The target is Phage Tail Protein X from Moraxellaceae.

Target sequence: MTDTRQVTSKQGDTLDMICQRYFGYTAAITEQVMSLNPHLRNIAVLASGVSITLPIAPPVQTLPIIALWD

Starting binder sequence: SKKSKIYKRMVKKFLKKNRKKILKNVDKLVGDKKLSEKEEDKIVFRIGFYFGDILREEIKKFNGGKLSKEVLKNLSLARVEIMKIIRERIKKLQ

The two are predicted to dock like this:
């Protein structure tokens, strides 16, 4: 279980823009955010006022990267 | 803007170049399994973000190491398109 916080979208936000705004980076964290917000899974561009759950990003956490291809 | 057109062209070229690899990974991970919505999302996100991250690094390199608002928007749009390709393939396999 990861500590989380709620933030609110601005008109025209995308998930990558929100992650860049709040974390200062997008790699790896954007996938985690998508998994926490299934209501966004098919939406590229957000209307204003959408609630997004953000995790507290760990400082150094190396998850095993399972190769998806041979 | 001029850069917006370039980014859109980079995305299009990336998708054309990588379409077969994306679909091969979908086929490998799905196999003959019947997927719940949660299992489908897990596959879609893993493959979608893997290729999305590769694209991000290509565009970041082109843009002098910066992820501008315009770049971030184009990356998000591209990722949704990649996920759409993946979901369409999963439908055919189910």
């Amino acid at each position: 279980m990861t500590d989380t916080r709620q933030v609110t979208s601005k008109q025209g936000d995308t998930l990558d823009m929100i992650c860049q705004r709040y974390f200062g980076y997008t790699a790896a964290i954007t996938e985690q955010v998508m998994s926490l917000n299934p209501h966004l899974r098919n939406i590229a561009v957000l209307a204003s006022g959408v609630s997004i759950t953000l995790p507290i990003a760990p400082p150094v956490q190396t998850l095993p990267i399972i190769a998806l291809w041979d | 803007s001029k850069k917006s057109k370039i980014y859109k062209r980079m995305v299009k070229k990336f998708l054309k170049k990588n379409r077969k690899k994306i679909l091969k990974n979908v086929d490998k991970l799905v196999g003959d399994k019947k997927l719940s919505e949660k299992e489908e999302d897990k596959i879609v996100f893993r493959i979608g973000f893997y290729f999305g991250d590769i694209l991000r690094e290509e565009i970041k390199k082109f843009n002098g190491g910066k992820l501008s608002k315009e770049v971030l928007k184009n990356l998000s749009l591209a990722r949704v398109e990649i996920m759409k390709i993946i979901r369409e393939r999963i439908k055919k396999l189910q």

All structures here are computed models of binder and target, and all binding outcomes are predictions drawn from them, not measurements.

Problem. Binder Asp53 (helix 2) grazes target Ala28, and Leu72 (helix 3) packs against target Asp16, Met17 and Gln20. Does p.Asp53Gly/p.Leu72Ile leave predicted binding intact?

Solution. Yes, essentially untouched. Gly53 makes no lasting contact, while Ile72 keeps leucine's partners, suggesting that either aliphatic shape suits this patch. The starting design remains the current lead.

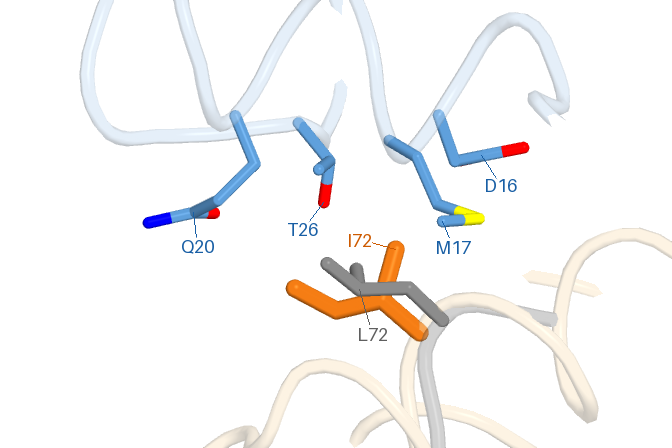
The site of p.Leu72Ile, with the old side chain in gray, the new one in orange and target Asp16, Met17, Gln20 and Thr26 in blue. Each close-up shows one of several predicted models, with close polar atoms joined by dashes; the text follows the consensus of the predictions, so the two can differ.

Problem. Binder Lys28 (helix 1) forms a salt bridge with target Asp70, and Phe49 (helix 2) rests on target Thr30, Glu31 and Met34. Tell me whether p.Lys28Met/p.Phe49Leu affects predicted binding.

Solution. It seems to: binding weakens sharply in the prediction, and no reliable complex emerges. Methionine cannot form the salt bridge and leucine lacks the ring's broad face; either could be responsible. The candidate is dropped.

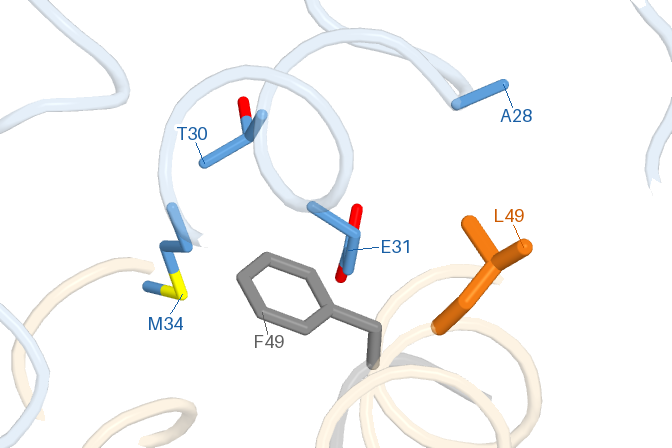
The mutation p.Phe49Leu beside target Ala28, Thr30, Glu31 and Met34.

Problem. Binder Phe62 (helix 2) has no regular target contact. Arg87 (helix 3) hydrogen-bonds to target Asn42 and lies near target Arg41. How does p.Phe62Ala/p.Arg87Gln affect the computed thermodynamic favourability of binding?

Solution. It goes up, and this candidate becomes the current lead. Gln87 hydrogen-bonds to both target residues and packs against Arg41, and binder Ser76 gains a hydrogen bond to the backbone of target Ala44. Relief of repulsion between the arginines is a plausible cause, though Ala62 may contribute indirectly.

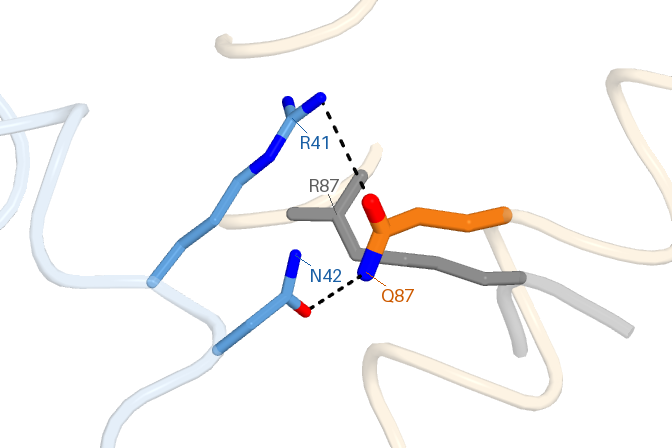
The mutation p.Arg87Gln with target Arg41 and Asn42.

Problem. Binder Asp41 (helix 2) forms a salt bridge with target Arg41, and Val80 (helix 3) sits against target Asn42 and Ala44. Does predicted binding survive p.Asp41Tyr/p.Val80Leu?

Solution. No, it is badly impaired, so the current lead stands. Tyr41 packs against and hydrogen-bonds to the arginine but cannot balance its charge. Leu80 keeps valine's partners, yet Ser76 loses its backbone hydrogen bond. Lost charge pairing or crowding by leucine could explain the result.

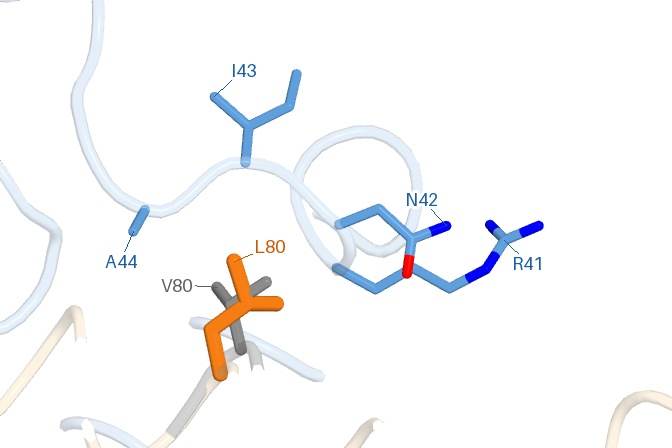
The mutation p.Val80Leu against target Arg41, Asn42, Ile43 and Ala44.

Problem. Binder Leu29 (helix 1) touches target Leu68, and Lys73 (helix 3) touches target Val45. Phe49 covers the target's Met34 patch, and Val80 meets its Asn42 and Ala44. Does p.Leu29His/p.Phe49His/p.Lys73Ala/p.Val80Met alter modelled binding?

Solution. It appears to: modelled binding is far weaker, with no dependable arrangement of the chains. The histidines make two hydrophobic contacts more polar, which may be costly, but all three helices change at once and blame cannot be assigned. None of these mutations is kept.

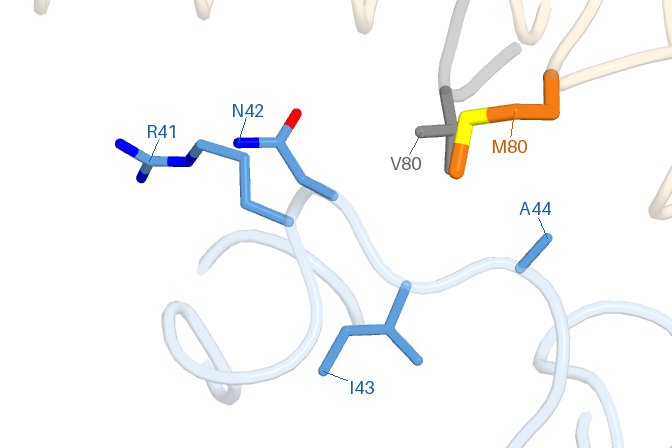
The mutation p.Val80Met near target Arg41, Asn42, Ile43 and Ala44.

Problem. Binder Lys61 (helix 2) makes no lasting target contact, and Met83 (helix 3) only brushes target Met34 and Arg41. What happens to the predicted favourability of binding with p.Lys61Glu/p.Met83Phe?

Solution. It is about the same. Glu61 stays off the interface, while Phe83 packs against both residues that methionine brushed. The ring seems to fit, but fuller contact brings no clear gain here, and the current lead is unchanged.

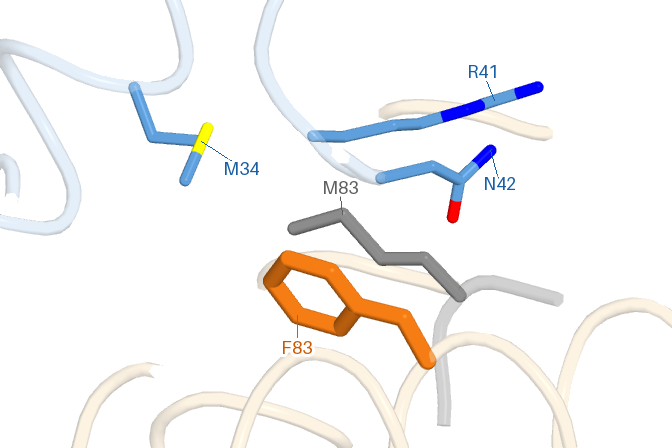
The mutation p.Met83Phe with target Met34, Arg41 and Asn42.

Problem. In binder helix 2, Val44 grazes target Arg41, and Phe45 lies across target Met34, Ser35, Pro38 and Arg41. Does p.Val44Tyr/p.Phe45Thr preserve predicted binding?

Solution. No, it impairs it, and the candidate is set aside. Tyr44 packs against Arg41, but Thr45 only skims target Glu31 and Ser35. Binder Phe49 loses target Thr30 and Met34, and binder Arg46 loses its salt bridge to Glu31. The ring at 45 probably helps seat this whole stretch of helix.

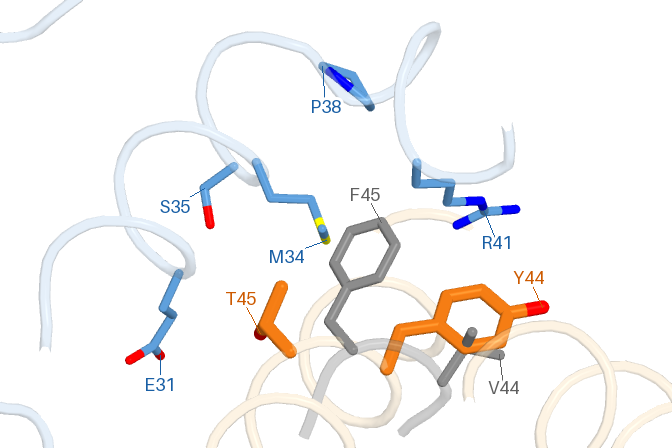
The mutations p.Phe45Thr/p.Val44Tyr facing target Glu31, Met34, Ser35, Pro38 and Arg41.

Problem. Binder Leu29 contacts target Leu68. Ser76, in helix 3, nestles against target Thr14 and Ala44, hydrogen-bonding to the latter's backbone. Tell me whether p.Leu29Glu/p.Ser76Asp changes predicted binding.

Solution. It seems to: predicted binding falls steeply, and the complex cannot be modelled with confidence. Glu29 puts a charge at a hydrophobic contact, while Asp76 replaces a small hydrogen-bond donor with an acid near target Asp16. Either could be harmful, and both are discarded.

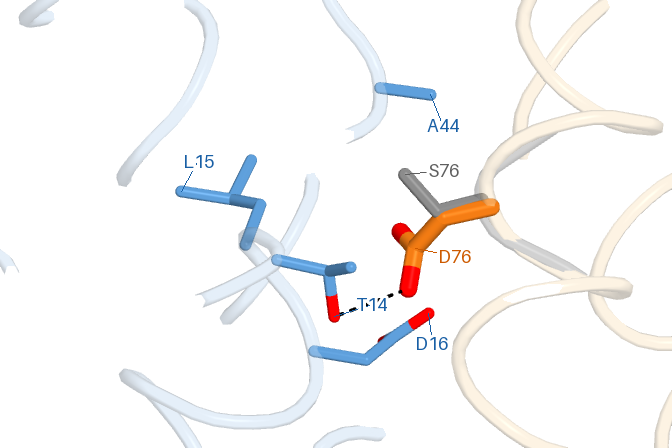
The mutation p.Ser76Asp among target Thr14, Leu15, Asp16 and Ala44.

Problem. Binder Ser4, Ile59 and Ile82, in helices 1, 2 and 3 respectively, have no regular target contacts, while Met83 brushes target Met34 and Arg41. How does the computed favourability of binding respond to p.Ser4Glu/p.Ile59Leu/p.Ile82Leu/p.Met83Phe?

Solution. It rises, and all four mutations enter the current lead. Only Phe83 engages the target, packing on Met34 and Arg41, while Gln87 loses its hydrogen bond to target Asn42. Since Phe83 gave no gain alongside Glu61, contacts alone do not explain this result. The other mutations might help by stabilising the helices.

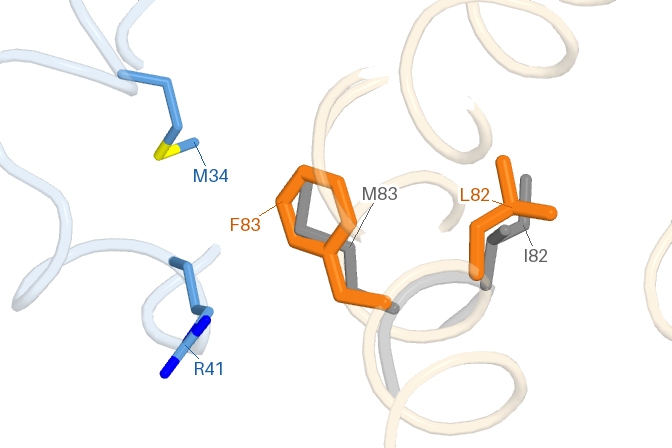
The mutations p.Met83Phe/p.Ile82Leu with target Met34 and Arg41.

Problem. In binder helix 3, Leu72 now contacts target Asp16 and Met17, and Leu77 contacts target Ala44. Does p.Leu72Phe/p.Leu77Lys leave predicted binding intact?

Solution. Yes, and it improves it, making this candidate the current lead. Phe72 extends the contact to target Gln20 and Thr26. Lys77 still packs on Ala44, presumably through its hydrocarbon stem, and binder Lys73 reaches target Gly12. Broader coverage may help, but the two mutations cannot be credited separately.

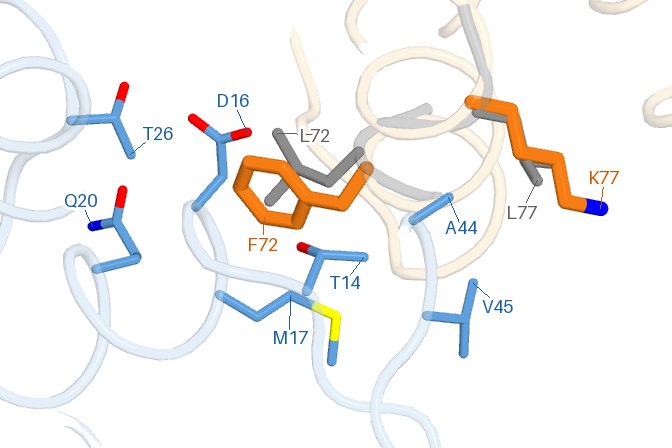
The mutations p.Leu72Phe/p.Leu77Lys with target Thr14, Asp16, Met17, Gln20, Thr26, Ala44 and Val45.

Problem. Binder Lys28 now leans on target Trp69, and Asp53 has no lasting contact. In helix 3, Lys69 rests on target Met17 and Leu75 grazes target Asp16. Does p.Lys28Arg/p.Asp53Tyr/p.Lys69Asn/p.Leu75Arg affect modelled binding?

Solution. It seems to: modelled binding weakens, and the current lead is retained. Arg28 and Asn69 keep the old partners, Tyr53 reaches target Leu63, and Arg75 forms a salt bridge with Asp16. These contacts do not account for the decline; a richer interface need not be a better one.

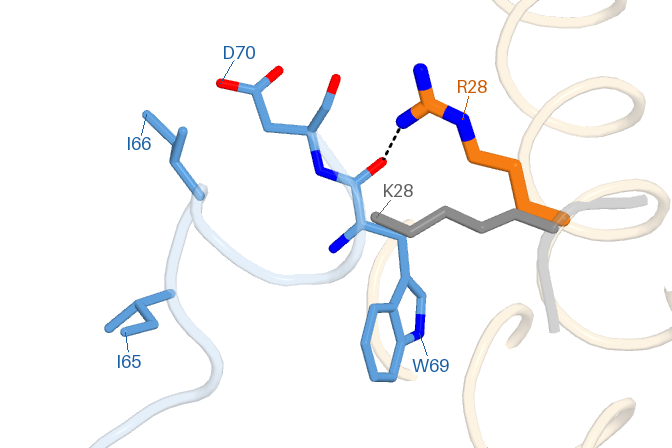
The mutation p.Lys28Arg near target Ile65, Ile66, Trp69 and Asp70.

Problem. Binder Leu29 now packs against target Ile66, and Phe49 against target Thr30, Glu31 and Met34. How is the predicted favourability of binding affected by p.Leu29Glu/p.Phe49Arg?

Solution. It drops a long way, and neither mutation is carried forward. Glu29 leaves Ile66 and merely brushes target Trp69. Arg49 touches target Ala28 and Glu31 without forming a salt bridge, and gives up Thr30 and Met34. Charged side chains are probably poor substitutes at these hydrophobic contacts.

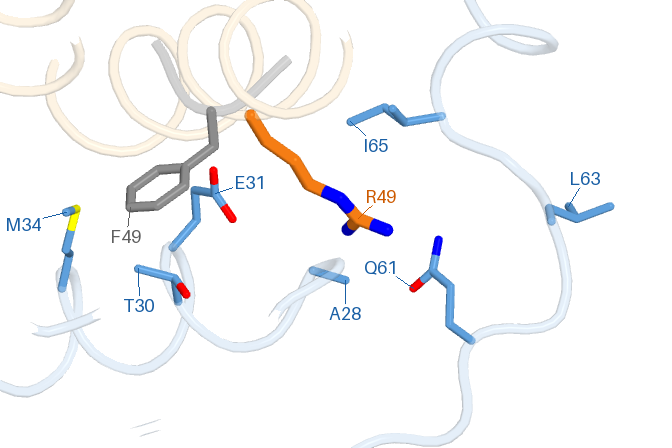
The mutation p.Phe49Arg with target Ala28, Thr30, Glu31, Met34, Gln61, Leu63 and Ile65.

Problem. Binder Lys28 lies against target Trp69, and Phe49 covers target Thr30, Glu31 and Met34. Does predicted binding hold up under p.Lys28Leu/p.Phe49Trp?

Solution. No, it is severely impaired, so the current lead stays. Leu28 has no regular contact. Trp49 keeps Thr30 and Glu31 but shifts toward target Ala27 and Ala28, leaving Met34. The larger ring may not fit where phenylalanine does, although losing the lysine could also matter.

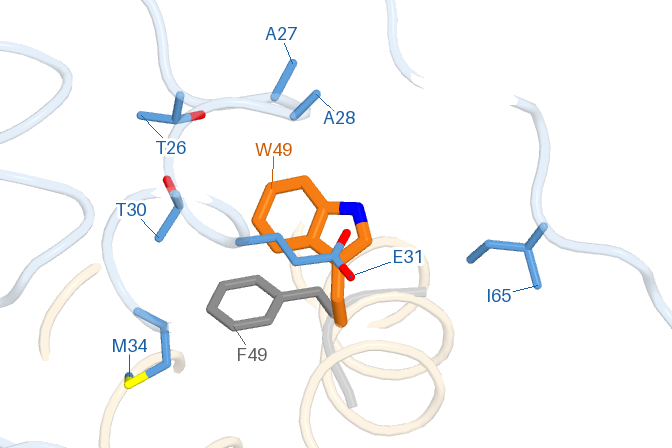
The mutation p.Phe49Trp with target Thr26, Ala27, Ala28, Thr30, Glu31, Met34 and Ile65.

Problem. Binder Phe49 sits on target Thr30, Glu31 and Met34, and Val80 on target Asn42 and Ala44. Tell me whether p.Phe49Tyr/p.Val80Ala makes a difference to predicted binding.

Solution. It seems to: predicted binding weakens, and the candidate is not kept. Tyr49 preserves phenylalanine's contacts, whereas Ala80 only grazes target Arg41, Asn42 and Ala44. Alanine is probably too small to fill valine's space, though the tyrosine hydroxyl may carry a cost too.

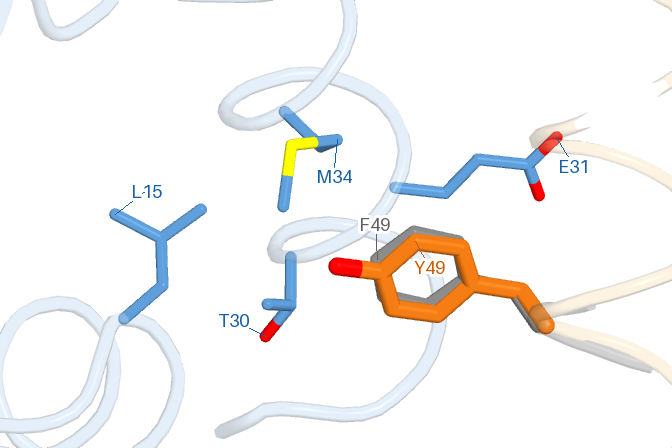
The mutation p.Phe49Tyr beside target Leu15, Thr30, Glu31 and Met34.

Problem. Binder Lys21 (helix 1) and Ile47 (helix 2) make no lasting target contacts, while Val44 and Gln87 each brush target Arg41. What does p.Lys21Met/p.Val44Leu/p.Ile47Val/p.Gln87Lys do to the computed favourability of binding?

Solution. It lowers it greatly, leaving the current lead in place. Met21 and Val47 stay off the interface, Leu44 still brushes Arg41, and Lys87 skims target Asn42. Binder Phe45 loses target Pro38. Restoring positive charge near Arg41 is a plausible cause, consistent with the earlier gain when Arg87 was replaced, but it is not isolated here.

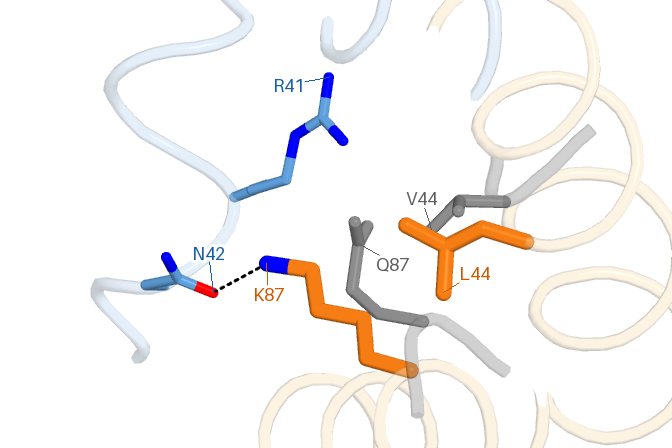
The mutations p.Gln87Lys/p.Val44Leu with target Arg41 and Asn42.

Problem. Binder Val11 (helix 1) and Leu93 (helix 3) have no regular target contacts. Phe72 spans target Asp16, Met17, Gln20 and Thr26, and Lys77 touches target Ala44. Does p.Val11Ser/p.Phe72Leu/p.Lys77Phe/p.Leu93Lys leave predicted binding intact?

Solution. Yes, more or less unchanged, and the current lead is kept. Ser11 and Lys93 stay clear of the target. Leu72 gives up Gln20 and Thr26, while Phe77 adds target Val45. One patch may compensate for the other, so a ring at 72 does not seem indispensable.

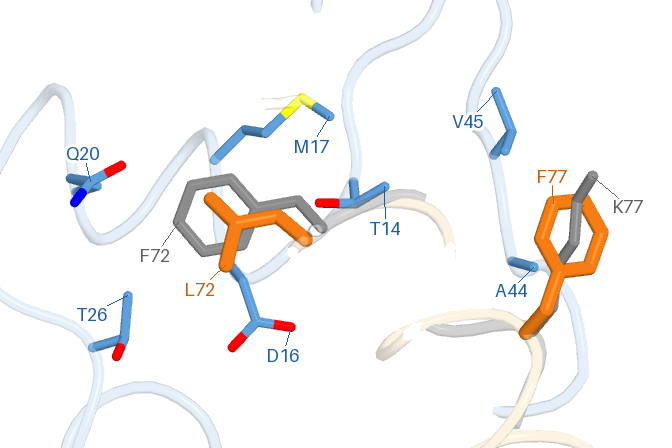
The mutations p.Phe72Leu/p.Lys77Phe with target Thr14, Asp16, Met17, Gln20, Thr26, Ala44 and Val45.

Problem. Binder Lys21 is off the interface, and Gln87 lightly touches target Arg41. Does p.Lys21Tyr/p.Gln87Asp influence modelled binding?

Solution. It doesn't appear to, and the current lead stands. Tyr21 grazes target Trp69, and Asp87 forms a salt bridge with Arg41. That arginine already pairs with binder Asp41, so another acid may add little. Avoiding positive charge at 87 seems to matter more than supplying negative charge.

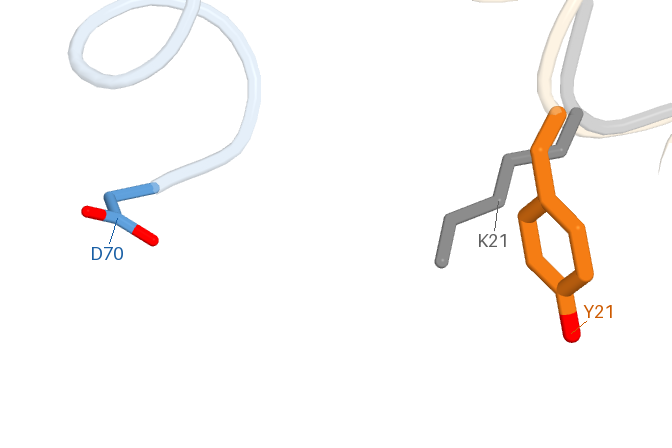
The mutation p.Lys21Tyr shown with target Asp70.

Problem. Binder Lys21 makes no lasting target contact, and Arg79 (helix 3) forms a salt bridge with target Asp16. How is the predicted thermodynamic favourability of binding affected by p.Lys21Gln/p.Arg79Ser?

Solution. It goes down sharply, with no trustworthy complex, and the candidate is dropped. Serine is too short to reach as arginine does and has no charge. Since the previous candidate tolerated replacing Lys21, the lost salt bridge is the likelier cause.

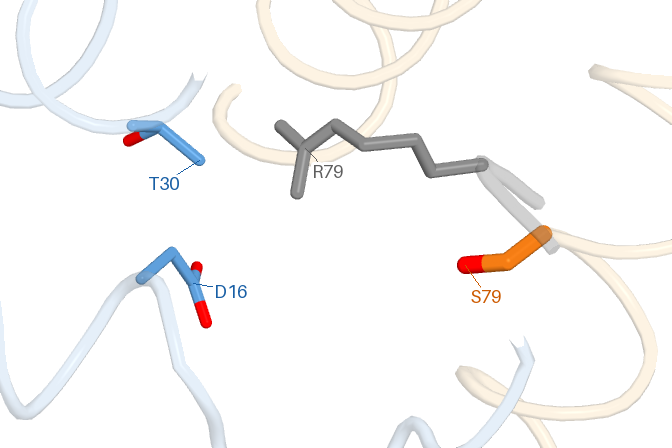
The mutation p.Arg79Ser with target Asp16 and Thr30.

The best design overall carries p.Ser4Glu/p.Ile59Leu/p.Phe62Ala/p.Leu72Phe/p.Leu77Lys/p.Ile82Leu/p.Met83Phe/p.Arg87Gln. Its interface is modelled confidently, and it is predicted to bind far better than the starting design.

Final binder sequence: SKKEKIYKRMVKKFLKKNRKKILKNVDKLVGDKKLSEKEEDKIVFRIGFYFGDILREELKKANGGKLSKEVFKNLSKARVELFKIIQERIKKLQ

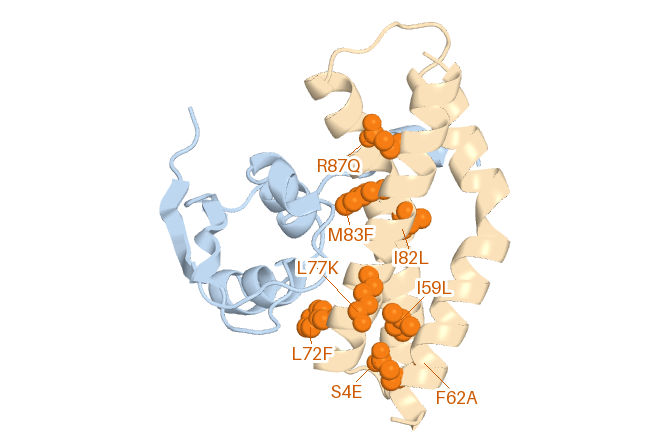
The whole final complex, with the target in pale blue, the binder in pale orange and side chains that differ from the start as orange spheres.

The predictions favor phenylalanines at binder positions 45 and 49 covering the target surface around Met34, with a third fitting at 83. Around them, they favor complementary charges: binder Asp41 with target Arg41, Arg46 with target Glu31, and Arg79 with target Asp16. Near target Ala44, they favor a small hydrogen-bond donor at binder position 76 and a valine-sized side chain at 80. Binder position 72 suits a hydrophobic residue and 77 is permissive, while Lys28 and a hydrophobic Leu29 engage the target's C-terminal end.

Because mutations always came in groups, these preferences are inferences. The predictions argue against positive charge at binder position 87, acids at 29 or 76, shrinking 45, resizing 80, replacing Phe49, and giving up the salt bridges to target Asp16 and Arg41.